Substitutions in a minibinder against a cupin protein

The starting design is a 73-residue helical minibinder that rests its third helix against the target, a mannose-6-phosphate isomerase-like protein of the cupin superfamily. Every structure and binding outcome described here is computed, not measured.

Target sequence: MVRAGDAIENPVSGERITFVRTSEQTGGALAEMDLELSPAAFLAAEHIHRSQEEKFEVVEGRILLRCAGVETVSGPGESVVVPPGSPHSWAPYGGAGARVRLTFTPGAGIEQFFDDFFRLAREGRMNAKGMPPLTTSARLGLAHDLYLAGPPVPLQRAAFRVLVGVSRLIPGS

Starting binder: LMEIIKKIYKKALKILKRKAKKLAKKIMGTENPEDVIAIYKKNGGQHKEESEELIFVHSLVRLLKLFIKFYSP

Along that helix, binder S59, L60, L63 and L66 lie across target L148, P151, P152 and L155, while binder R62 hydrogen-bonds to the backbone of target G150. Binder F67 meets a hydrophobic patch formed by target L134, F160 and L163. At the helix end, binder F70 touches target A45 and M131, and binder Y71 covers target M131, P133 and L134 and hydrogen-bonds to S137.

Each variant is made from the best design so far, called the reference, and compared with it. Substitutions are always in the binder.

1. Is predicted binding preserved in the L66→F + F67→S variant? Result: No, it is reduced, and the starting design remains the reference. Originally, L66 touches target L148 and P151, and F67 covers the hydrophobic patch. The variant cannot be placed reliably, so its contacts are unknown. A small polar serine would plausibly leave the patch uncovered, though the larger residue at 66 may also matter.

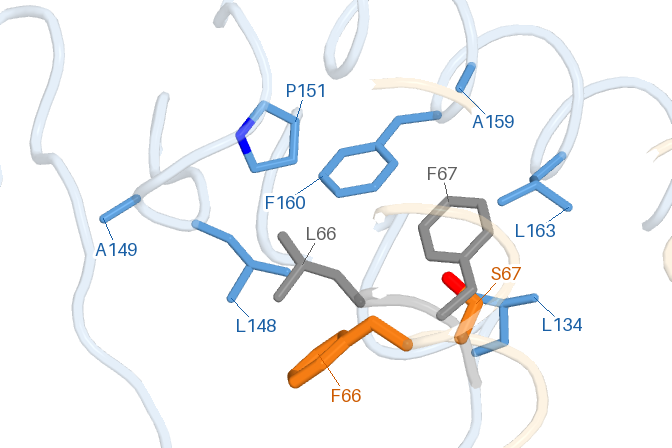
L66→F + F67→S, with old side chains gray, new ones orange and target residues blue, including L134, L148, P151 and F160. Throughout, dashed lines are the polar contacts of just the one model drawn; the discussion ignores those that don't recur across predictions.

2. Does K69→Y increase binding, decrease it or leave it unchanged? Result: Predicted binding increases, and Y69 is carried forward. Both residues hydrogen-bond through their backbone to target K129, but tyrosine also lies against that lysine. The gain probably comes from setting a ring along the lysine's hydrocarbon stem, perhaps helped by removing a positive charge beside it.

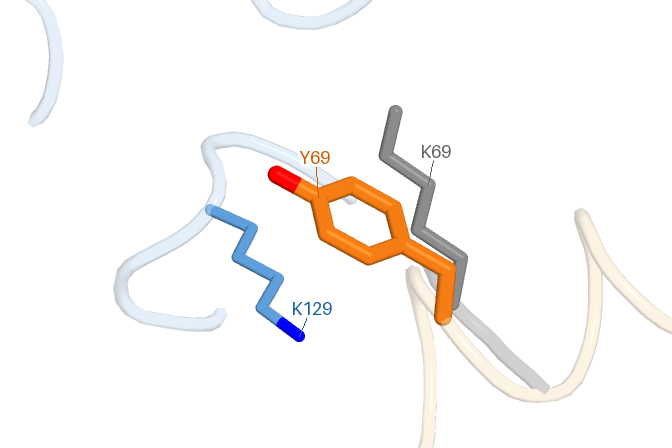
K69→Y beside target K129.

3. Should we worry that L63→M + L66→Y might wreck binding? Result: No, it seems to leave predicted binding about the same, and the reference stands. M63 keeps leucine's contacts with target P151 and L155 and extends to Q156 and A159. Y66 keeps target L148 and P151 and adds G150. Nearby contacts shift both ways, with binder Y71 losing a hydrogen bond to the backbone of target P132, so gains and losses may cancel.

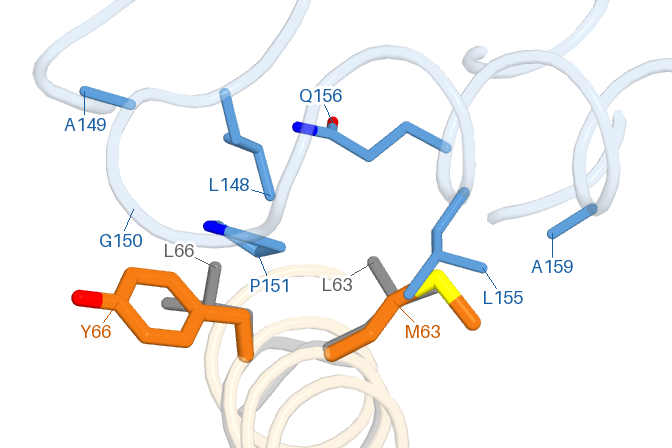
L63→M + L66→Y among target L148, G150, P151, L155, Q156 and A159.

4. Is Y9→F + S72→G a gain or a loss for binding? Result: A predicted gain, and both substitutions join the reference. Without its hydroxyl, residue 9 in the first helix only grazes target L134, where tyrosine rests against it. Glycine in the terminal loop gives up serine's faint contact with target K129, and binder F67 loses target L163. These thinner contacts do not explain the improvement.

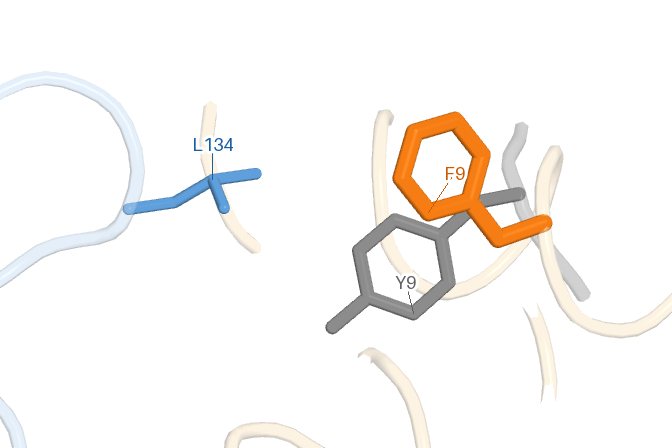
Y9→F next to target L134.

5. With R62→K + Y69→N, would the binder hold the target more firmly? Result: No, less firmly in the model, so neither is kept. K62 touches target G150 and P151 but lacks arginine's hydrogen bond. N69 no longer lies against target K129, and its backbone bonds to N127 instead. Binder F70 also leaves target A44 and A45. Losing the tyrosine is a plausible cause given variant 2, but the two effects are not separated.

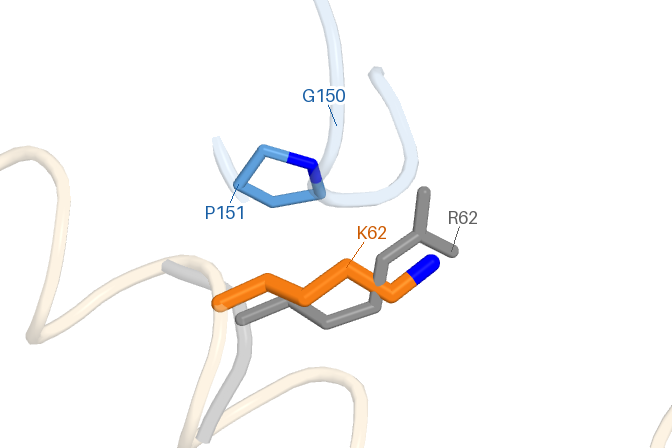
R62→K beside target G150 and P151.

6. Does binding survive I39→A + Q46→G? Result: Yes, it is predicted to be essentially preserved, and the reference is unchanged. Position 39 is in the second helix and 46 is in a loop. Neither makes lasting contact with the target before or after, which fits the lack of effect.

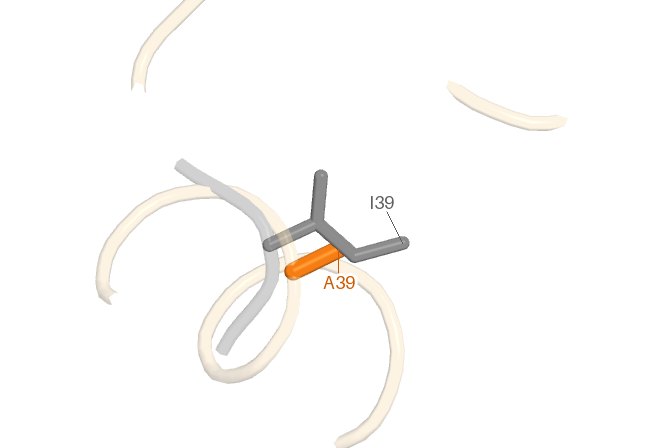
I39→A, with no target residue near enough to draw.

7. How would you classify binding after F9→V + F70→W: increased, decreased or unchanged? Result: Decreased, by prediction, and the variant is dropped. V9 loses the light touch on target L134. W70 retains target A45, M131 and the backbone hydrogen bond to N127 but loses A44, while binder R62 loses its bond to target G150. The larger indole may fit this site poorly, although the smaller residue at 9 could contribute.

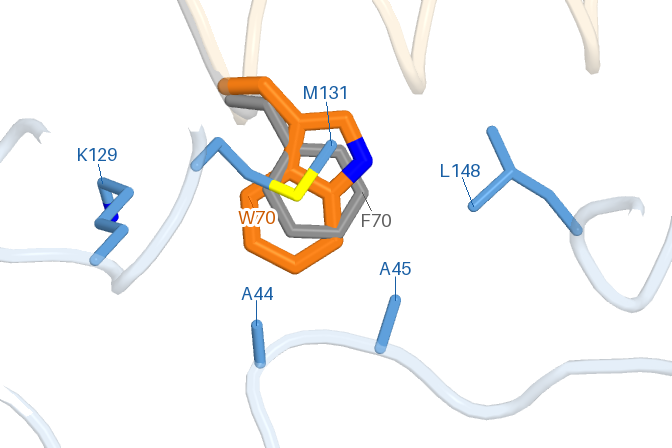
F70→W among target A44, A45, K129, M131 and L148.

8. Is there reason to fear that I5→E + Y69→R harms binding? Result: Yes, binding is predicted to worsen, so the reference stays. I5, in the first helix, only brushes target L134, whereas E5 forms a salt bridge with target R125 and touches P133. R69 keeps the backbone bond to target K129 but loses the ring's packing and returns a positive charge beside that lysine. The new salt bridge apparently cannot offset what the pair gives up.

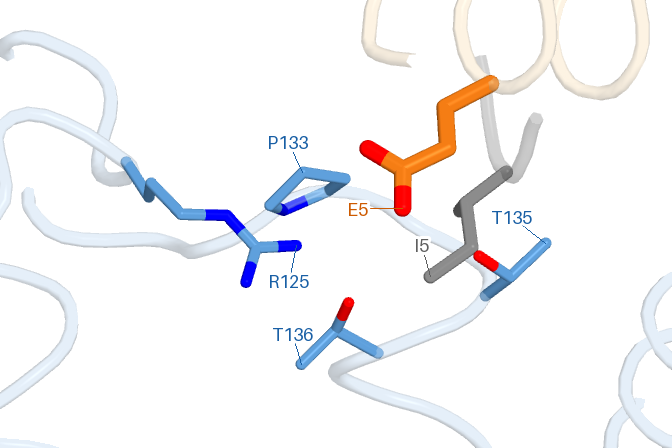
I5→E near target R125, P133, T135 and T136, with the old binder overlaid on the new pose.

9. Would you call M2→Q + K6→I a gain or a loss? Result: A gain in computed binding, and both first-helix substitutions are kept. Q2 rests on target L134 as methionine does, and its amide adds a hydrogen bond to that residue's backbone. Position 6 has no stable target contact either way. Elsewhere, binder I5, L63 and F67 pick up target L163, Q156 and A159, respectively. The new bond is an appealing explanation, but I6 could help indirectly.

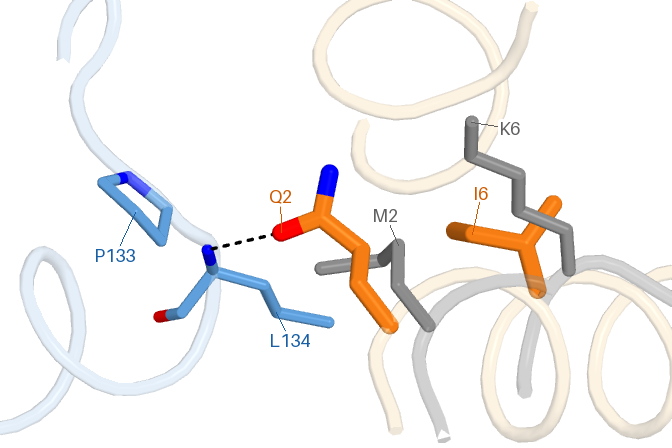
M2→Q + K6→I with target P133 and L134.

10. Would H47→D give the binder a firmer hold? Result: No, the modelled hold is about as firm as before, and H47 stays. Neither histidine nor aspartate engages the target from this loop. Binder Y71 loses its packing against target S137, with little apparent consequence.

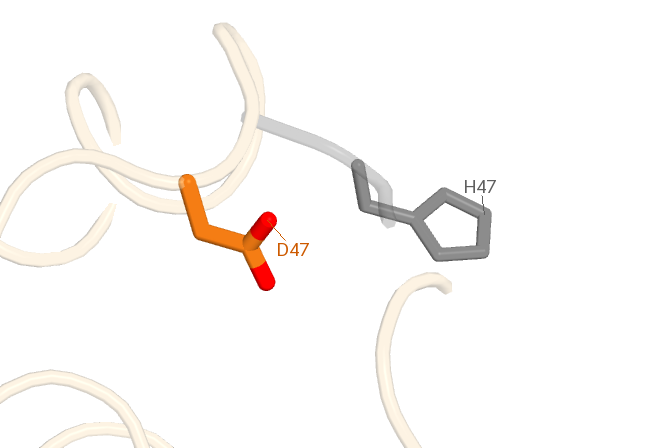
H47→D, with the old binder overlaid on the new pose and no target residue close enough to show.

11. Is binding preserved with G45→N + R62→E? Result: Preserved and improved, the prediction says, and both enter the reference. Loop position 45 has no lasting target contact in either form. E62 gives up the hydrogen bond to target G150 and only skims P151, while binder Y71 gains packing and a hydrogen bond at target P132. Arginine's bond is evidently dispensable here, though which substitution brings the gain is unresolved.

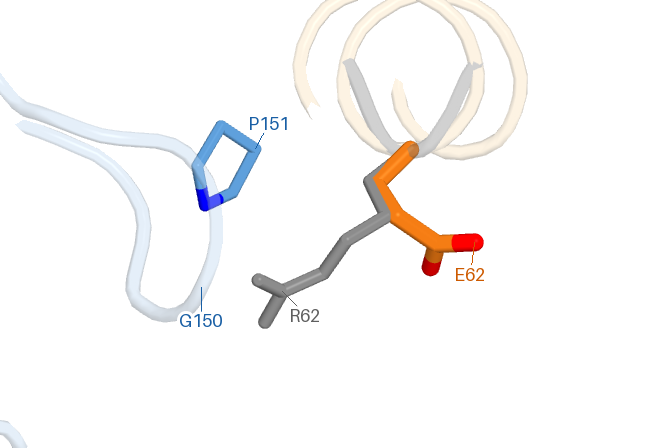
R62→E near target G150 and P151.

12. Is binding increased, decreased or unchanged by F56→Y + L63→F? Result: Predicted binding is greatly decreased, and the reference holds. In the third helix, Y56 loses a marginal contact with target L155. F63 keeps leucine's contacts with target P151, L155 and Q156 and adds A159, so the contacts alone do not explain such a drop. A rigid ring may be harder to accommodate than the flexible methionine of variant 3.

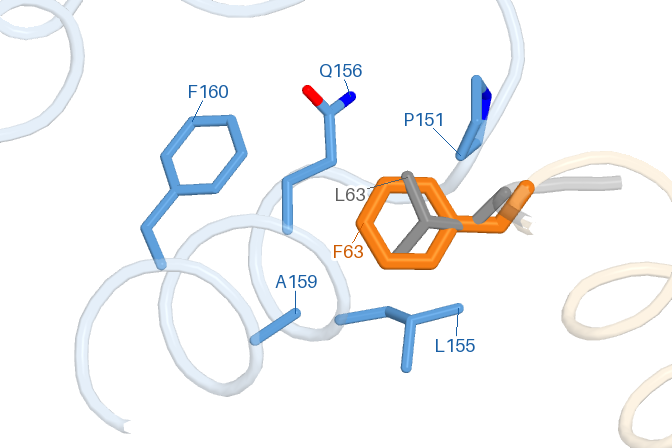
L63→F among target P151, L155, Q156, A159 and F160.

13. Should we be concerned about Q2→I + L63→W? Result: Yes, binding is expected to be far worse, and neither is kept. In the reference, Q2 bonds to the backbone of target L134, and L63 sits against target P151, L155 and Q156. The variant yields no trustworthy arrangement to compare. Isoleucine's side chain cannot hydrogen-bond, and tryptophan may crowd position 63, as suspected for phenylalanine.

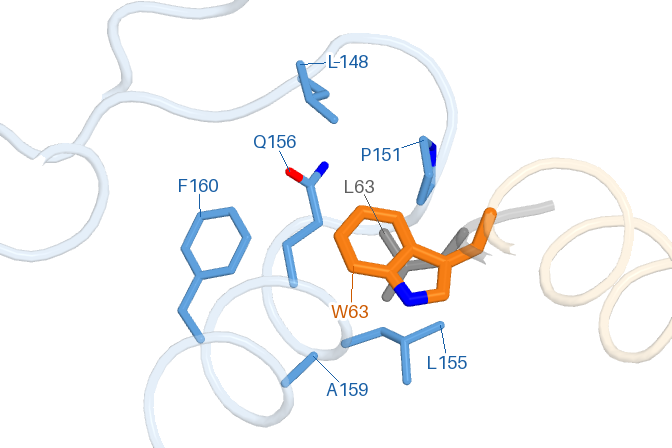
L63→W with target L148, P151, L155, Q156, A159 and F160.

14. Does Y69→D + Y71→I amount to a gain or a loss? Result: A large predicted loss, so both tyrosines stay. D69 keeps only the backbone bond to target K129, forming no salt bridge despite its opposite charge. Y71 spans target M131 through L134 and hydrogen-bonds to S137 and the P132 backbone, whereas I71 touches only L134. Stripping both rings from this target loop probably accounts for the damage.

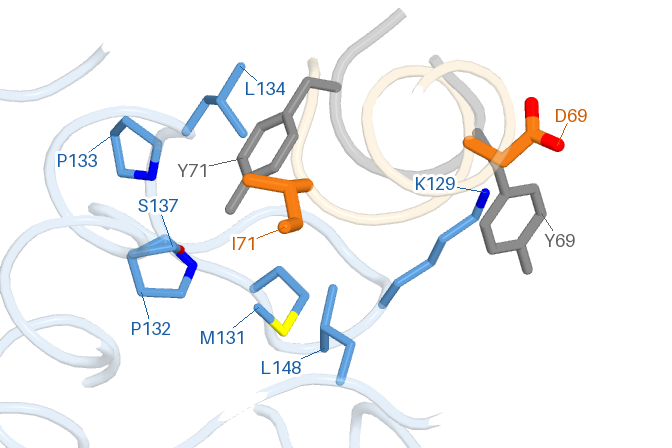
Y69→D + Y71→I near target K129, M131, P132, L134 and S137, with the old binder overlaid on the new pose.

15. Would the binder grip more tightly with I39→A + F70→L? Result: No, the predicted grip is about the same, and the reference is retained. Position 39 again makes no steady contact. L70 keeps target A45, M131 and the backbone bond to N127, trading A44 and K129 for L148. A smaller hydrophobic side chain seems adequate here.

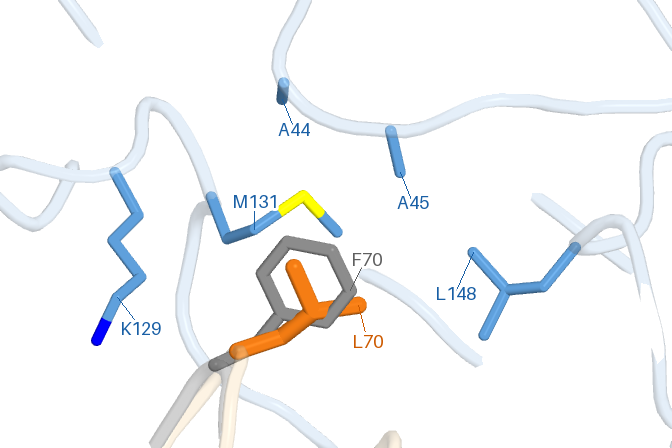
F70→L among target A44, A45, K129, M131 and L148.

16. Is binding maintained in the Q2→M + F70→Y variant? Result: No, it is predicted to fall, and the variant is set aside. M2 loses the hydrogen bond to target L134 and scarcely reaches it. Y70 keeps all of phenylalanine's contacts and adds a bond to the backbone of target A44. Binder I5 and L63 lose the contacts gained in variant 9, which points toward glutamine's removal, although a cost from the new hydroxyl cannot be excluded.

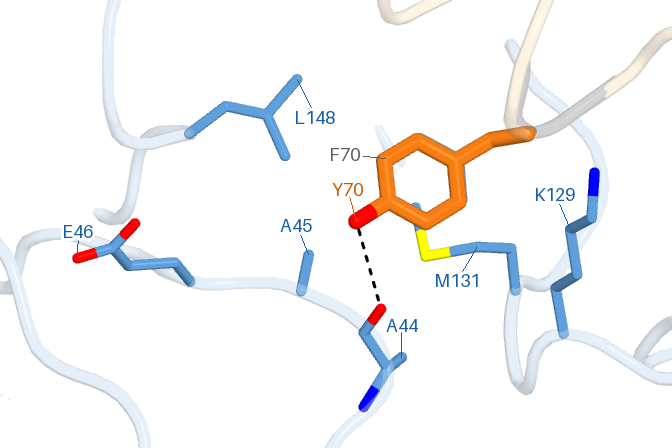
F70→Y among target A44, A45, E46, K129 and M131.

The best design is variant 11, predicted to bind far better than the start. It carries M2→Q + K6→I + Y9→F + G45→N + R62→E + K69→Y + S72→G.

Final binder: LQEIIIKIFKKALKILKRKAKKLAKKIMGTENPEDVIAIYKKNGNQHKEESEELIFVHSLVELLKLFIYFYGP

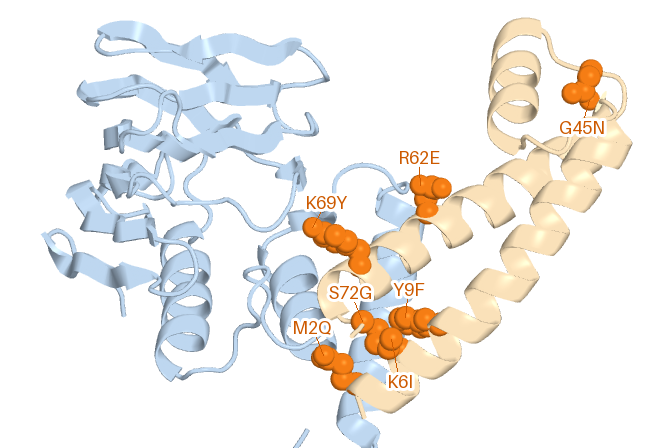
The final complex, with the target pale blue, the binder pale orange and side chains that differ from the start as orange spheres.

For this target, the predictions favor a helix with a hydrophobic face and an aromatic end. Binder leucines 60, 63 and 66 cover the surface around target L148, P151 and L155, and binder F67 covers target L134, A159, F160 and L163. Tyrosine at binder 69, against target K129, is the one improvement isolated by a single substitution. Binder 70 suits phenylalanine or leucine, while tyrosine at 71 supplies both a ring and hydrogen bonds. On the first helix, glutamine at 2 appears useful for reaching the backbone of target L134.

The predictions disfavor variants with aromatic residues at binder 63, serine at 67, asparagine, arginine or aspartate at 69, tryptophan or tyrosine at 70, or isoleucine at 71, though each warning comes from a paired substitution. They do not require arginine at 62, and they favor preserving well-fitted packing over adding a hydrogen bond or salt bridge at its expense.